Biochemist: What is the target, and where does the binder sit?

Structural biologist: It is a peptidase M15C domain-containing protein, possibly just one domain of it. The binder, a nanobody, lies across several loops and the neighbouring helix and strand surfaces. Every structure and binding outcome here is a computational prediction, not a measurement.

Biochemist: The target sequence is: MYKFSNRSLNNLKGVDMKLVDLMTEVLQKSPYDFGIAEGLRTIEKQKEYVRTGKSQTMNSYHLKGKAVDIKVYKDGEVTWDLKYYKEIADLVKRIAAEKGLKITWGGDWKTLVDGPHFQIEK

The starting nanobody is: EVQLVESGGGLVQPGGSLTLSCAASGSTSSIYYMAWYRQAPGKKRELVAGINPWGAPNYMDSVKGRFTISRDNAKNSVYLQMNSLRAEDTAVYYCAAGDQPDGTIDYWGQGTLVTVSS

Predicted structure:
Amino acid sequence: MYKFSNRSLNNLKGVDMKLVDLMTEVLQKSPYDFGIAEGLRTIEKQKEYVRTGKSQTMNSYHLKGKAVDIKVYKDGEVTWDLKYYKEIADLVKRIAAEKGLKITWGGDWKTLVDGPHFQIEK
Amino acid sequence: EVQLVESGGGLVQPGGSLTLSCAASGSTSSIYYMAWYRQAPGKKRELVAGINPWGAPNYMDSVKGRFTISRDNAKNSVYLQMNSLRAEDTAVYYCAAGDQPDGTIDYWGQGTLVTVSS
Repeated sequence: MYKFSNRSLNNLKGVDMKLVDLMTEVLQKSPYDFGIAEGLRTIEKQKEYVRTGKSQTMNSYHLKGKAVDIKVYKDGEVTWDLKYYKEIADLVKRIAAEKGLKITWGGDWKTLVDGPHFQIEK
Repeated sequence: EVQLVESGGGLVQPGGSLTLSCAASGSTSSIYYMAWYRQAPGKKRELVAGINPWGAPNYMDSVKGRFTISRDNAKNSVYLQMNSLRAEDTAVYYCAAGDQPDGTIDYWGQGTLVTVSS
């Protein structure tokens, strides 16, 4: 059973508590360890994303504490292979449905696919 | 440890095209973001384009529509197709990579010179 590191707990500061509770339960039931790489994003960081083309809008869920990016570990090493993110995303969606939460996964996006990204819609 | 090796730089006329390549070696499984930066003489190194593991690119406004970044994860390589080159594109081009989703750069190549001469 996996638990969030101190780094992940720090990155969850300012994130919507329903999203924090969801991802905590997901981690406890996950077949792979993962951490939180980013949660609440500053306006300054979002402006840089827009300037560099990483985002097309100043209207990011990260600015509101309604999104997290995860980093998945496979056999003790970081992986960005989308299949692991999809396995975790399927678990996120199932547990979110049980809790009555609506979650969007960036891996489902047709443009600018973002496998680490989860956001709560409410 | 990650090492990045660029190739494909050279001299090209305005309006011409050039393809840059970069191969990553070492502990490459952690690499999230791959990118091209450039530095003209007397100027700050600046981002040109980047790309995530699933092919989602980002471009600086000055190169949009002229440059295309692509990535081959099987070869641990990133490419920059540069079309409609201008004198102001003259710079040393650096391959860059990082382990973080936010695009923080952890590794740099040695650079390859692109000269666009009229």

Numbering each chain sequentially, without an antibody scheme, what meets what?

Structural biologist: All three CDR loops gather around target W80. CDR2 also covers target L112 to P116 and T52 to K54, while CDR3 reaches target K45, Y49 and K71. We compare each design with the best so far, the reference, beginning with this nanobody.

Biochemist: Take S30P with Y32R. S30 makes a backbone hydrogen bond to target W80, and Y32 rests against that tryptophan. Does the pair favour or disfavour binding?

Structural biologist: It strongly disfavours predicted binding. The nanobody cannot be placed reliably, so contacts offer no explanation.

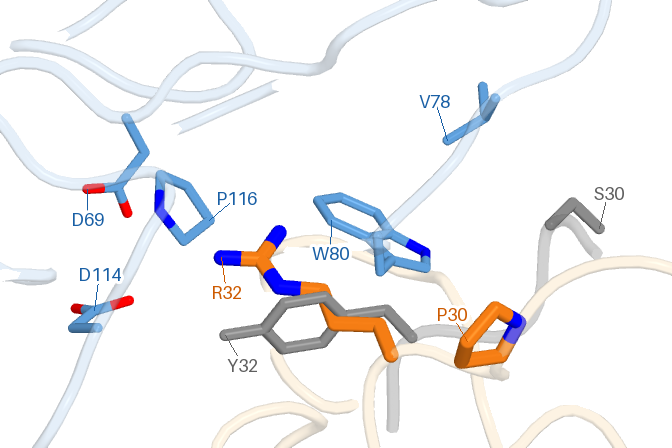
Y32R and S30P near target V78, W80 and P116, with old side chains gray, new ones orange and target residues blue. Each close-up shows one of several predicted models, with close polar atoms joined by dashes; the description keeps to bonds found in a majority of the models.

Biochemist: What about I31M, Y33F and D99G? I31 grazes target W80, Y33 lies against target K54, and D99 skims target K71 and W80. Better, worse or the same?

Structural biologist: Worse, in the prediction. The binding pose is uncertain, and no single mutation can be blamed.

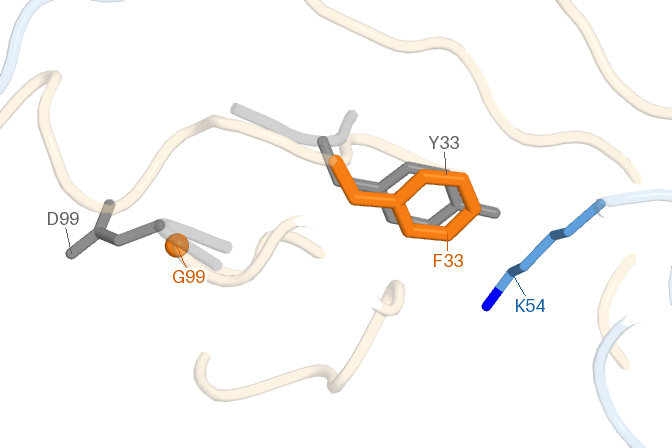
D99G and Y33F, with target K54.

Biochemist: Q100 in CDR3 hydrogen-bonds to target K71. Is Q100E worth pursuing?

Structural biologist: Yes, it is predicted to bind better and becomes the reference. E100 forms salt bridges with target R7 and K71. Glutamate keeps glutamine's reach and adds a negative charge, which probably suits these basic neighbours.

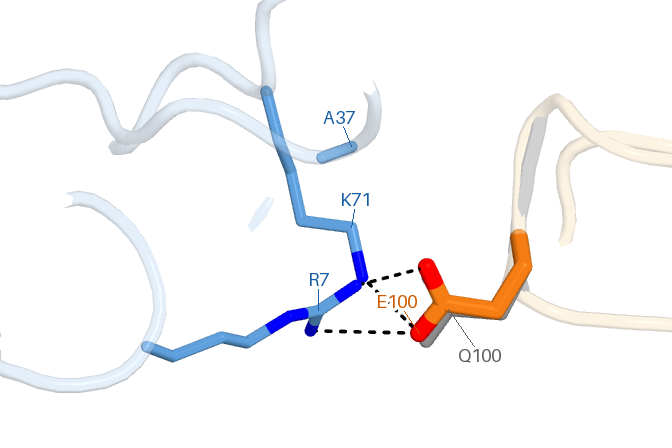
Q100E, with target R7, A37 and K71.

Biochemist: P101 sits against target A37 and W80. D102 salt-bridges target K45 and makes backbone hydrogen bonds to target Y49 and K54. How do P101V and D102W affect binding?

Structural biologist: They are predicted to disfavour it. V101 keeps target W80 but loses A37, and W102 leans on target Y49 and K54 without the polar bonds. Binder Y32 also loses target P116. The added bulk apparently fails to repay those losses.

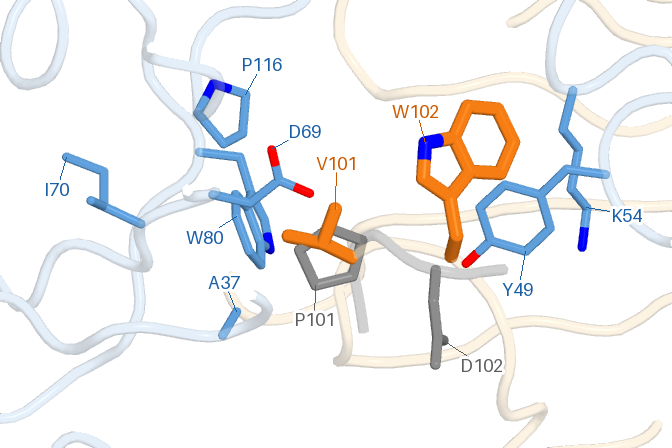
P101V and D102W, with target A37, Y49, K54 and W80.

Biochemist: Y33R replaces the CDR1 ring lying against target K54. How does it compare with the reference?

Structural biologist: Far worse, as modelled. R33 still touches that lysine, but brings positive charges together, which likely repel.

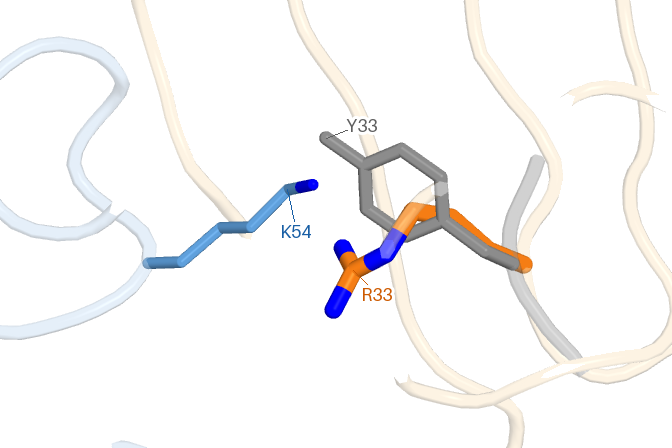
Y33R beside target K54.

Biochemist: Y33W changes that same ring, and Y59F changes a CDR2 residue brushing target T52 and G53. Is the pair worth taking further?

Structural biologist: No, predicted binding is worse. Neither new residue holds a steady contact, and binder M60 loses target T52. The larger ring may fit poorly, though its effect is not isolated.

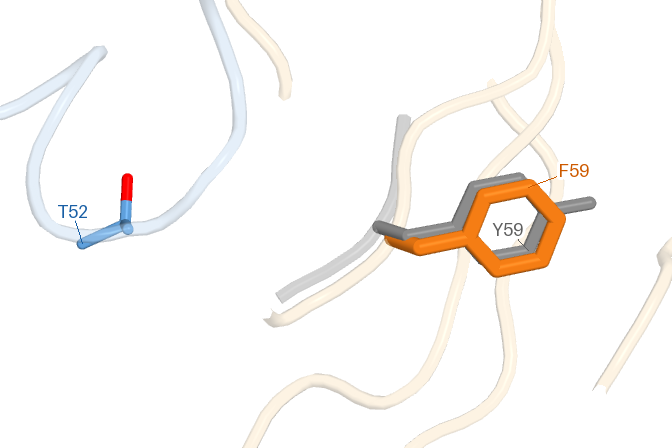
Y59F, with target T52.

Biochemist: Y32 lies against target W80 and P116, and A56 against target L112. Do Y32K and A56L favour binding?

Structural biologist: They heavily disfavour it in the prediction, and no reliable pose emerges. As in the Y32R design, a positive charge replaces a ring, which may suit this nonpolar patch badly, but both designs carry another mutation.

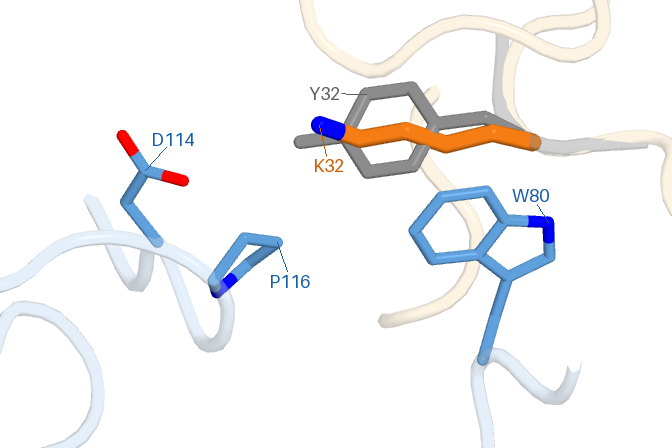
Y32K, with target W80, D114 and P116.

Biochemist: D99 only skims target K71 and W80. Is D99V alone better, worse or the same?

Structural biologist: Worse, by prediction. V99 just brushes target W80, and such faint contacts do not explain the drop.

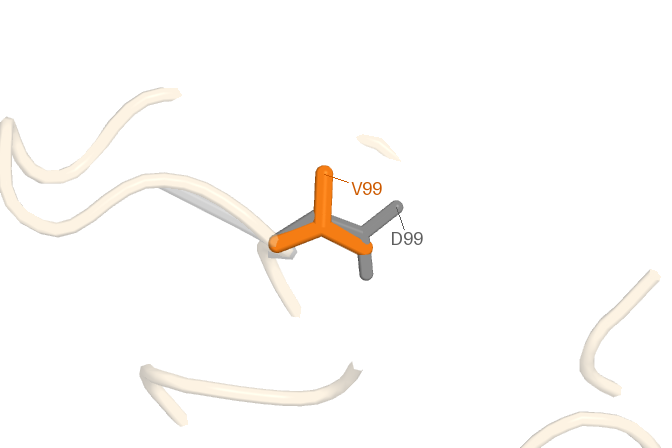
D99V, with no target residue close enough to draw.

Biochemist: Consider S30P, E100P and D102P. On the target, S30 bonds to W80, E100 to R7 and K71, and D102 to K45, Y49 and K54. Worth pursuing?

Structural biologist: No, it is expected to bind far worse, and its placement is unreliable. Prolines restrict the backbone and remove its amide hydrogens, and here they also replace salt-bridging acids. Any of that could contribute.

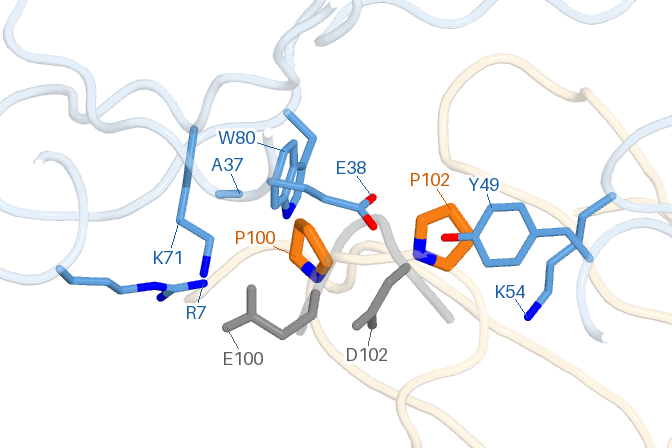
D102P and E100P laid onto the reference pose, with target R7, Y49, K54 and K71.

Biochemist: Now Y32W, W54Y and D102S. Y32 touches target W80 and P116, and D102 holds target K45, Y49 and K54. W54 in CDR2 hydrogen-bonds to the backbone of target W80 and nestles among W80, L82 and V113 to P116. Favourable or unfavourable?

Structural biologist: Favourable for predicted binding, so all three join Q100E in the reference. W32 keeps the same partners. Y54 keeps the hydrogen bond and all the packing except against target W80. S102 retains only the backbone bond to target Y49, while binder P101 gains target D69. The exchanged rings may fit better together, but credit cannot be divided.

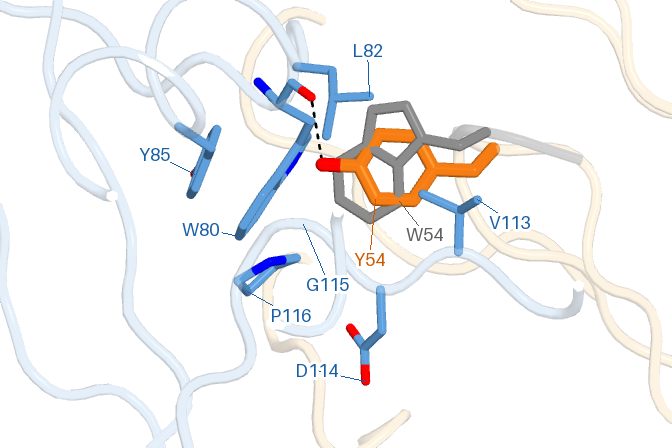
W54Y, with target W80, L82, Y85 and V113 to P116.

Biochemist: W32Y and Y54F alter those rings, one against target W80 and P116, the other bonded to the W80 backbone. Is that better, worse or level?

Structural biologist: Predicted binding is worse. Both rings still pack, but F54 lacks the hydroxyl for that bond. Binder S30 also loses target V78, and binder D99 its backbone bond to target K71. The missing hydroxyl plausibly matters, though reverting position 32 may too.

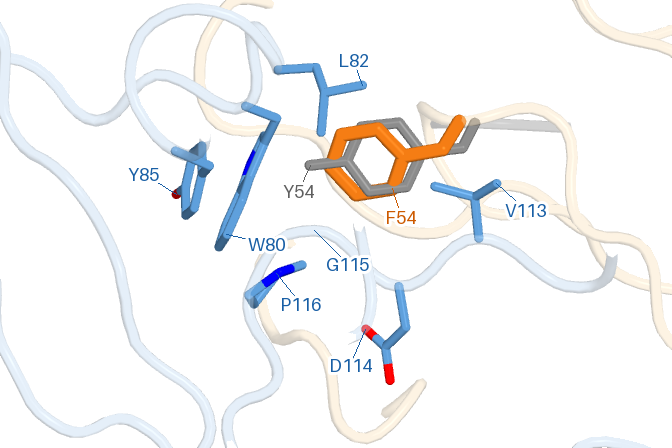
Y54F, with target W80, L82 and V113 to P116.

Biochemist: A56 now only grazes target L112, and G103 in CDR3 hardly reaches target Y49 and K54. Are A56T and G103Y worth pursuing?

Structural biologist: Yes, computed binding improves, and both enter the reference. Y103 lies against target Y49 and K54, while T56 merely brushes target L112 and V113. A ring covering a tyrosine and a lysine's hydrocarbon stem is the likelier reason, although the mutations come together.

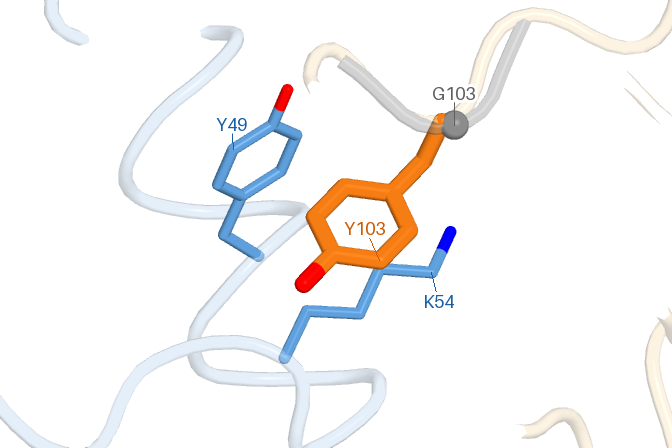
G103Y, with target Y49 and K54.

Biochemist: S30 touches target V78 and bonds to target W80. N58 in CDR2 hydrogen-bonds to the backbone of target T52 and lies along G53 and K54. Do S30K and N58R help or hinder?

Structural biologist: They hinder modelled binding. K30 keeps its contacts, but R58 bonds to the backbone of target G53 and leaves T52 and K54. Binder M60 loses target T52, although binder P101 gains target P116. A looser hold around target T52 may be responsible.

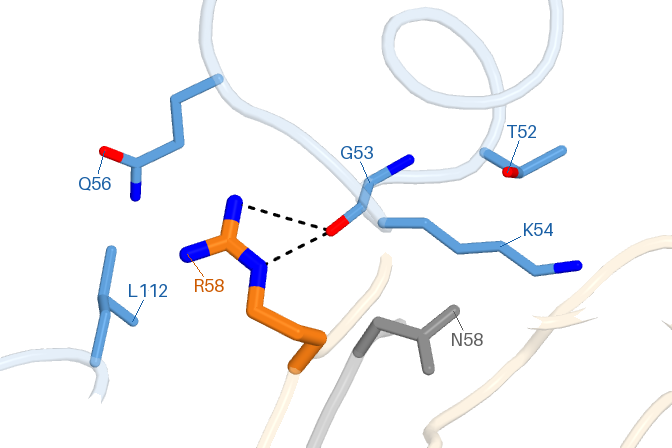
N58R, with target T52, G53 and K54.

Biochemist: Take S30F, Y33D and P101D. On the target, S30 meets V78 and W80, Y33 meets K54, and P101 meets A37, D69 and W80. Better, worse or unchanged?

Structural biologist: Far worse in the prediction, despite new salt bridges from D33, D101 and D99 to target K54, R7 and K71, respectively. F30 and binder S29 lose target V78, and D101 loses target D69 and W80. Binder E100 gives up target R7 and approaches the negative target D69. Crowded acids and lost packing may outweigh the new pairs.

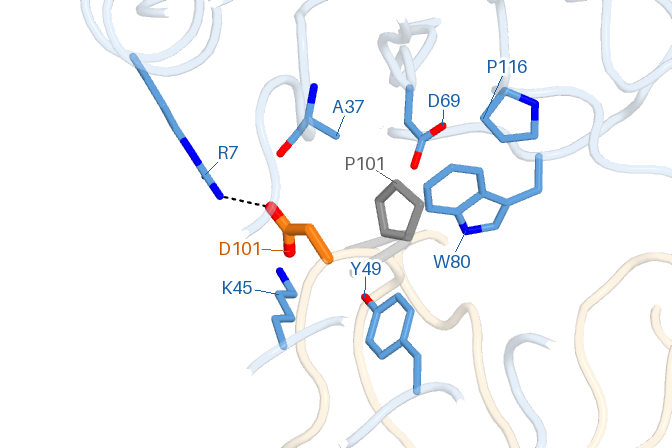
P101D, with target R7, A37, D69 and W80.

Biochemist: P53 rests on target W80, Y59 brushes target T52, and Y103 covers target Y49 and K54. Is P53N with Y59H and Y103F worth pursuing?

Structural biologist: Not for binding, which is predicted to be about the same, so the reference stays. N53 and F103 keep their partners, H59 has no stable one, and binder N58 loses target K54. The hydroxyl at 103 looks dispensable.

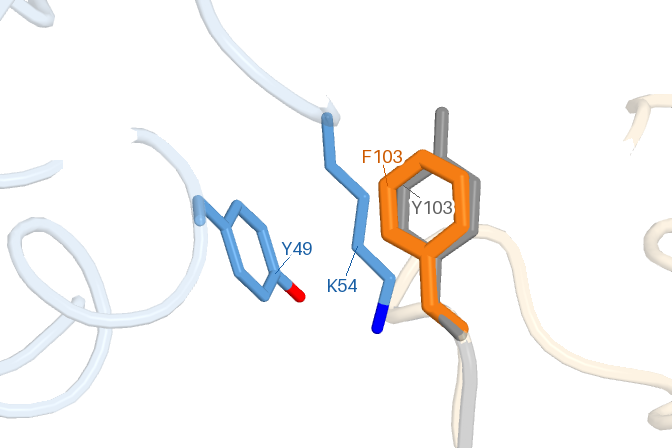
Y103F, with target Y49 and K54.

Biochemist: Pair P53N with N58Y, where P53 touches target W80 and N58 holds target T52 to K54. Does that favour binding?

Structural biologist: It strongly disfavours computed binding. N53 still touches target W80. Y58 rests on target T52 and G53 without the hydrogen bond or the K54 contact, and binder M60 loses target T52. Since P53N appears tolerated in the previous design, N58Y is the likelier cause.

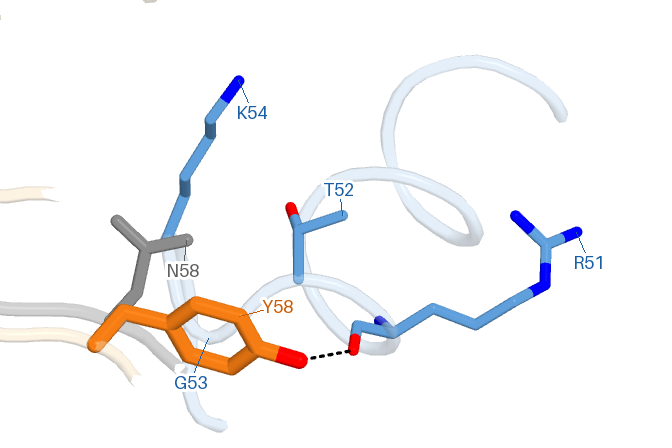
N58Y, with target R51 to K54.

Biochemist: What of S29G, N58T and S102E? S29 hydrogen-bonds to target E77 and V78, N58 to target T52, and S102 to target Y49. Better, worse or the same?

Structural biologist: Far worse, as predicted. G29 and T58 lose those bonds, and binder M60 again loses target T52. E102 keeps its backbone bond and salt-bridges target K45, but presses against the negative target E38. Lost bonds and repulsion could both contribute.

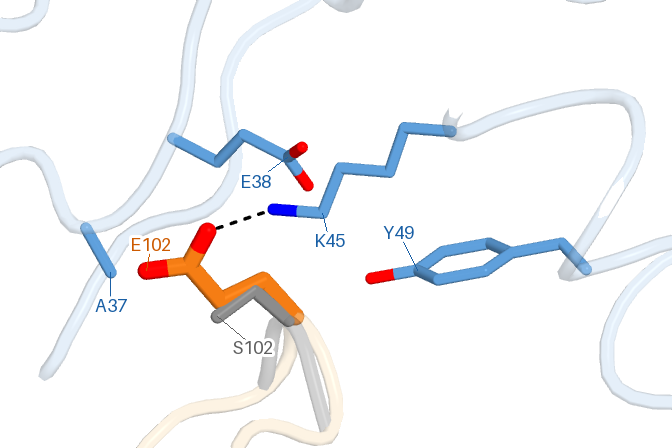
S102E, with target E38, K45 and Y49.

Biochemist: D99 has a backbone bond to target K71, E100 bridges target R7 and K71, and Y103 covers target Y49 and K54. Are D99E, E100Q and Y103G worth keeping?

Structural biologist: No, expected binding is worse. E99 keeps its bond, but Q100 only hydrogen-bonds to target K71, and G103 scarcely reaches target K54. Giving up the salt bridges and ring packing probably explains it.

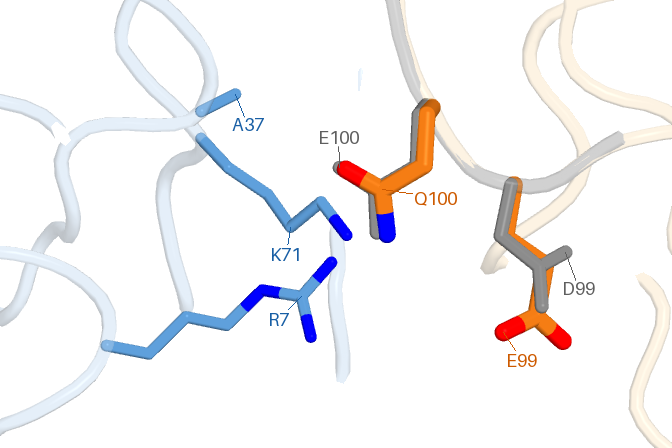
E100Q and D99E, with target R7, A37 and K71.

Biochemist: Which design comes out best overall?

Structural biologist: The one carrying Y32W, W54Y, A56T, Q100E, D102S and G103Y. It is predicted to bind far better than the start, with a confidently modelled interface. Its sequence is: EVQLVESGGGLVQPGGSLTLSCAASGSTSSIWYMAWYRQAPGKKRELVAGINPYGTPNYMDSVKGRFTISRDNAKNSVYLQMNSLRAEDTAVYYCAAGDEPSYTIDYWGQGTLVTVSS

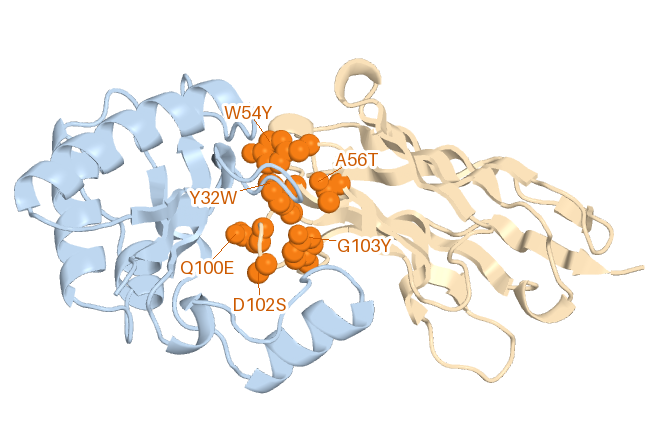
The whole final complex, with the target pale blue, the binder pale orange and side chains that differ from the start as orange spheres.

Biochemist: So what does this target want from a binder?

Structural biologist: The predictions favour glutamate at binder position 100, pairing with target R7 and K71, the only gain traced to a single mutation. They also favour aromatic rings: W32 against target W80 and P116, Y33 against target K54, and tyrosine or phenylalanine at 103 against target Y49 and K54. Position 54 seems to suit a ring that can donate a hydrogen bond to the backbone of target W80.

Around these, they favour keeping S29 and S30 along target E77 to W80, N58 and framework M60 on target T52, P101 against target W80, and aspartate at 99, with a small serine sufficing at 102. They argue against arginine at 33 and, less certainly because the mutations come in groups, against positive charge at 32, replacing N58, new loop prolines, and extra acids near target E38 or D69.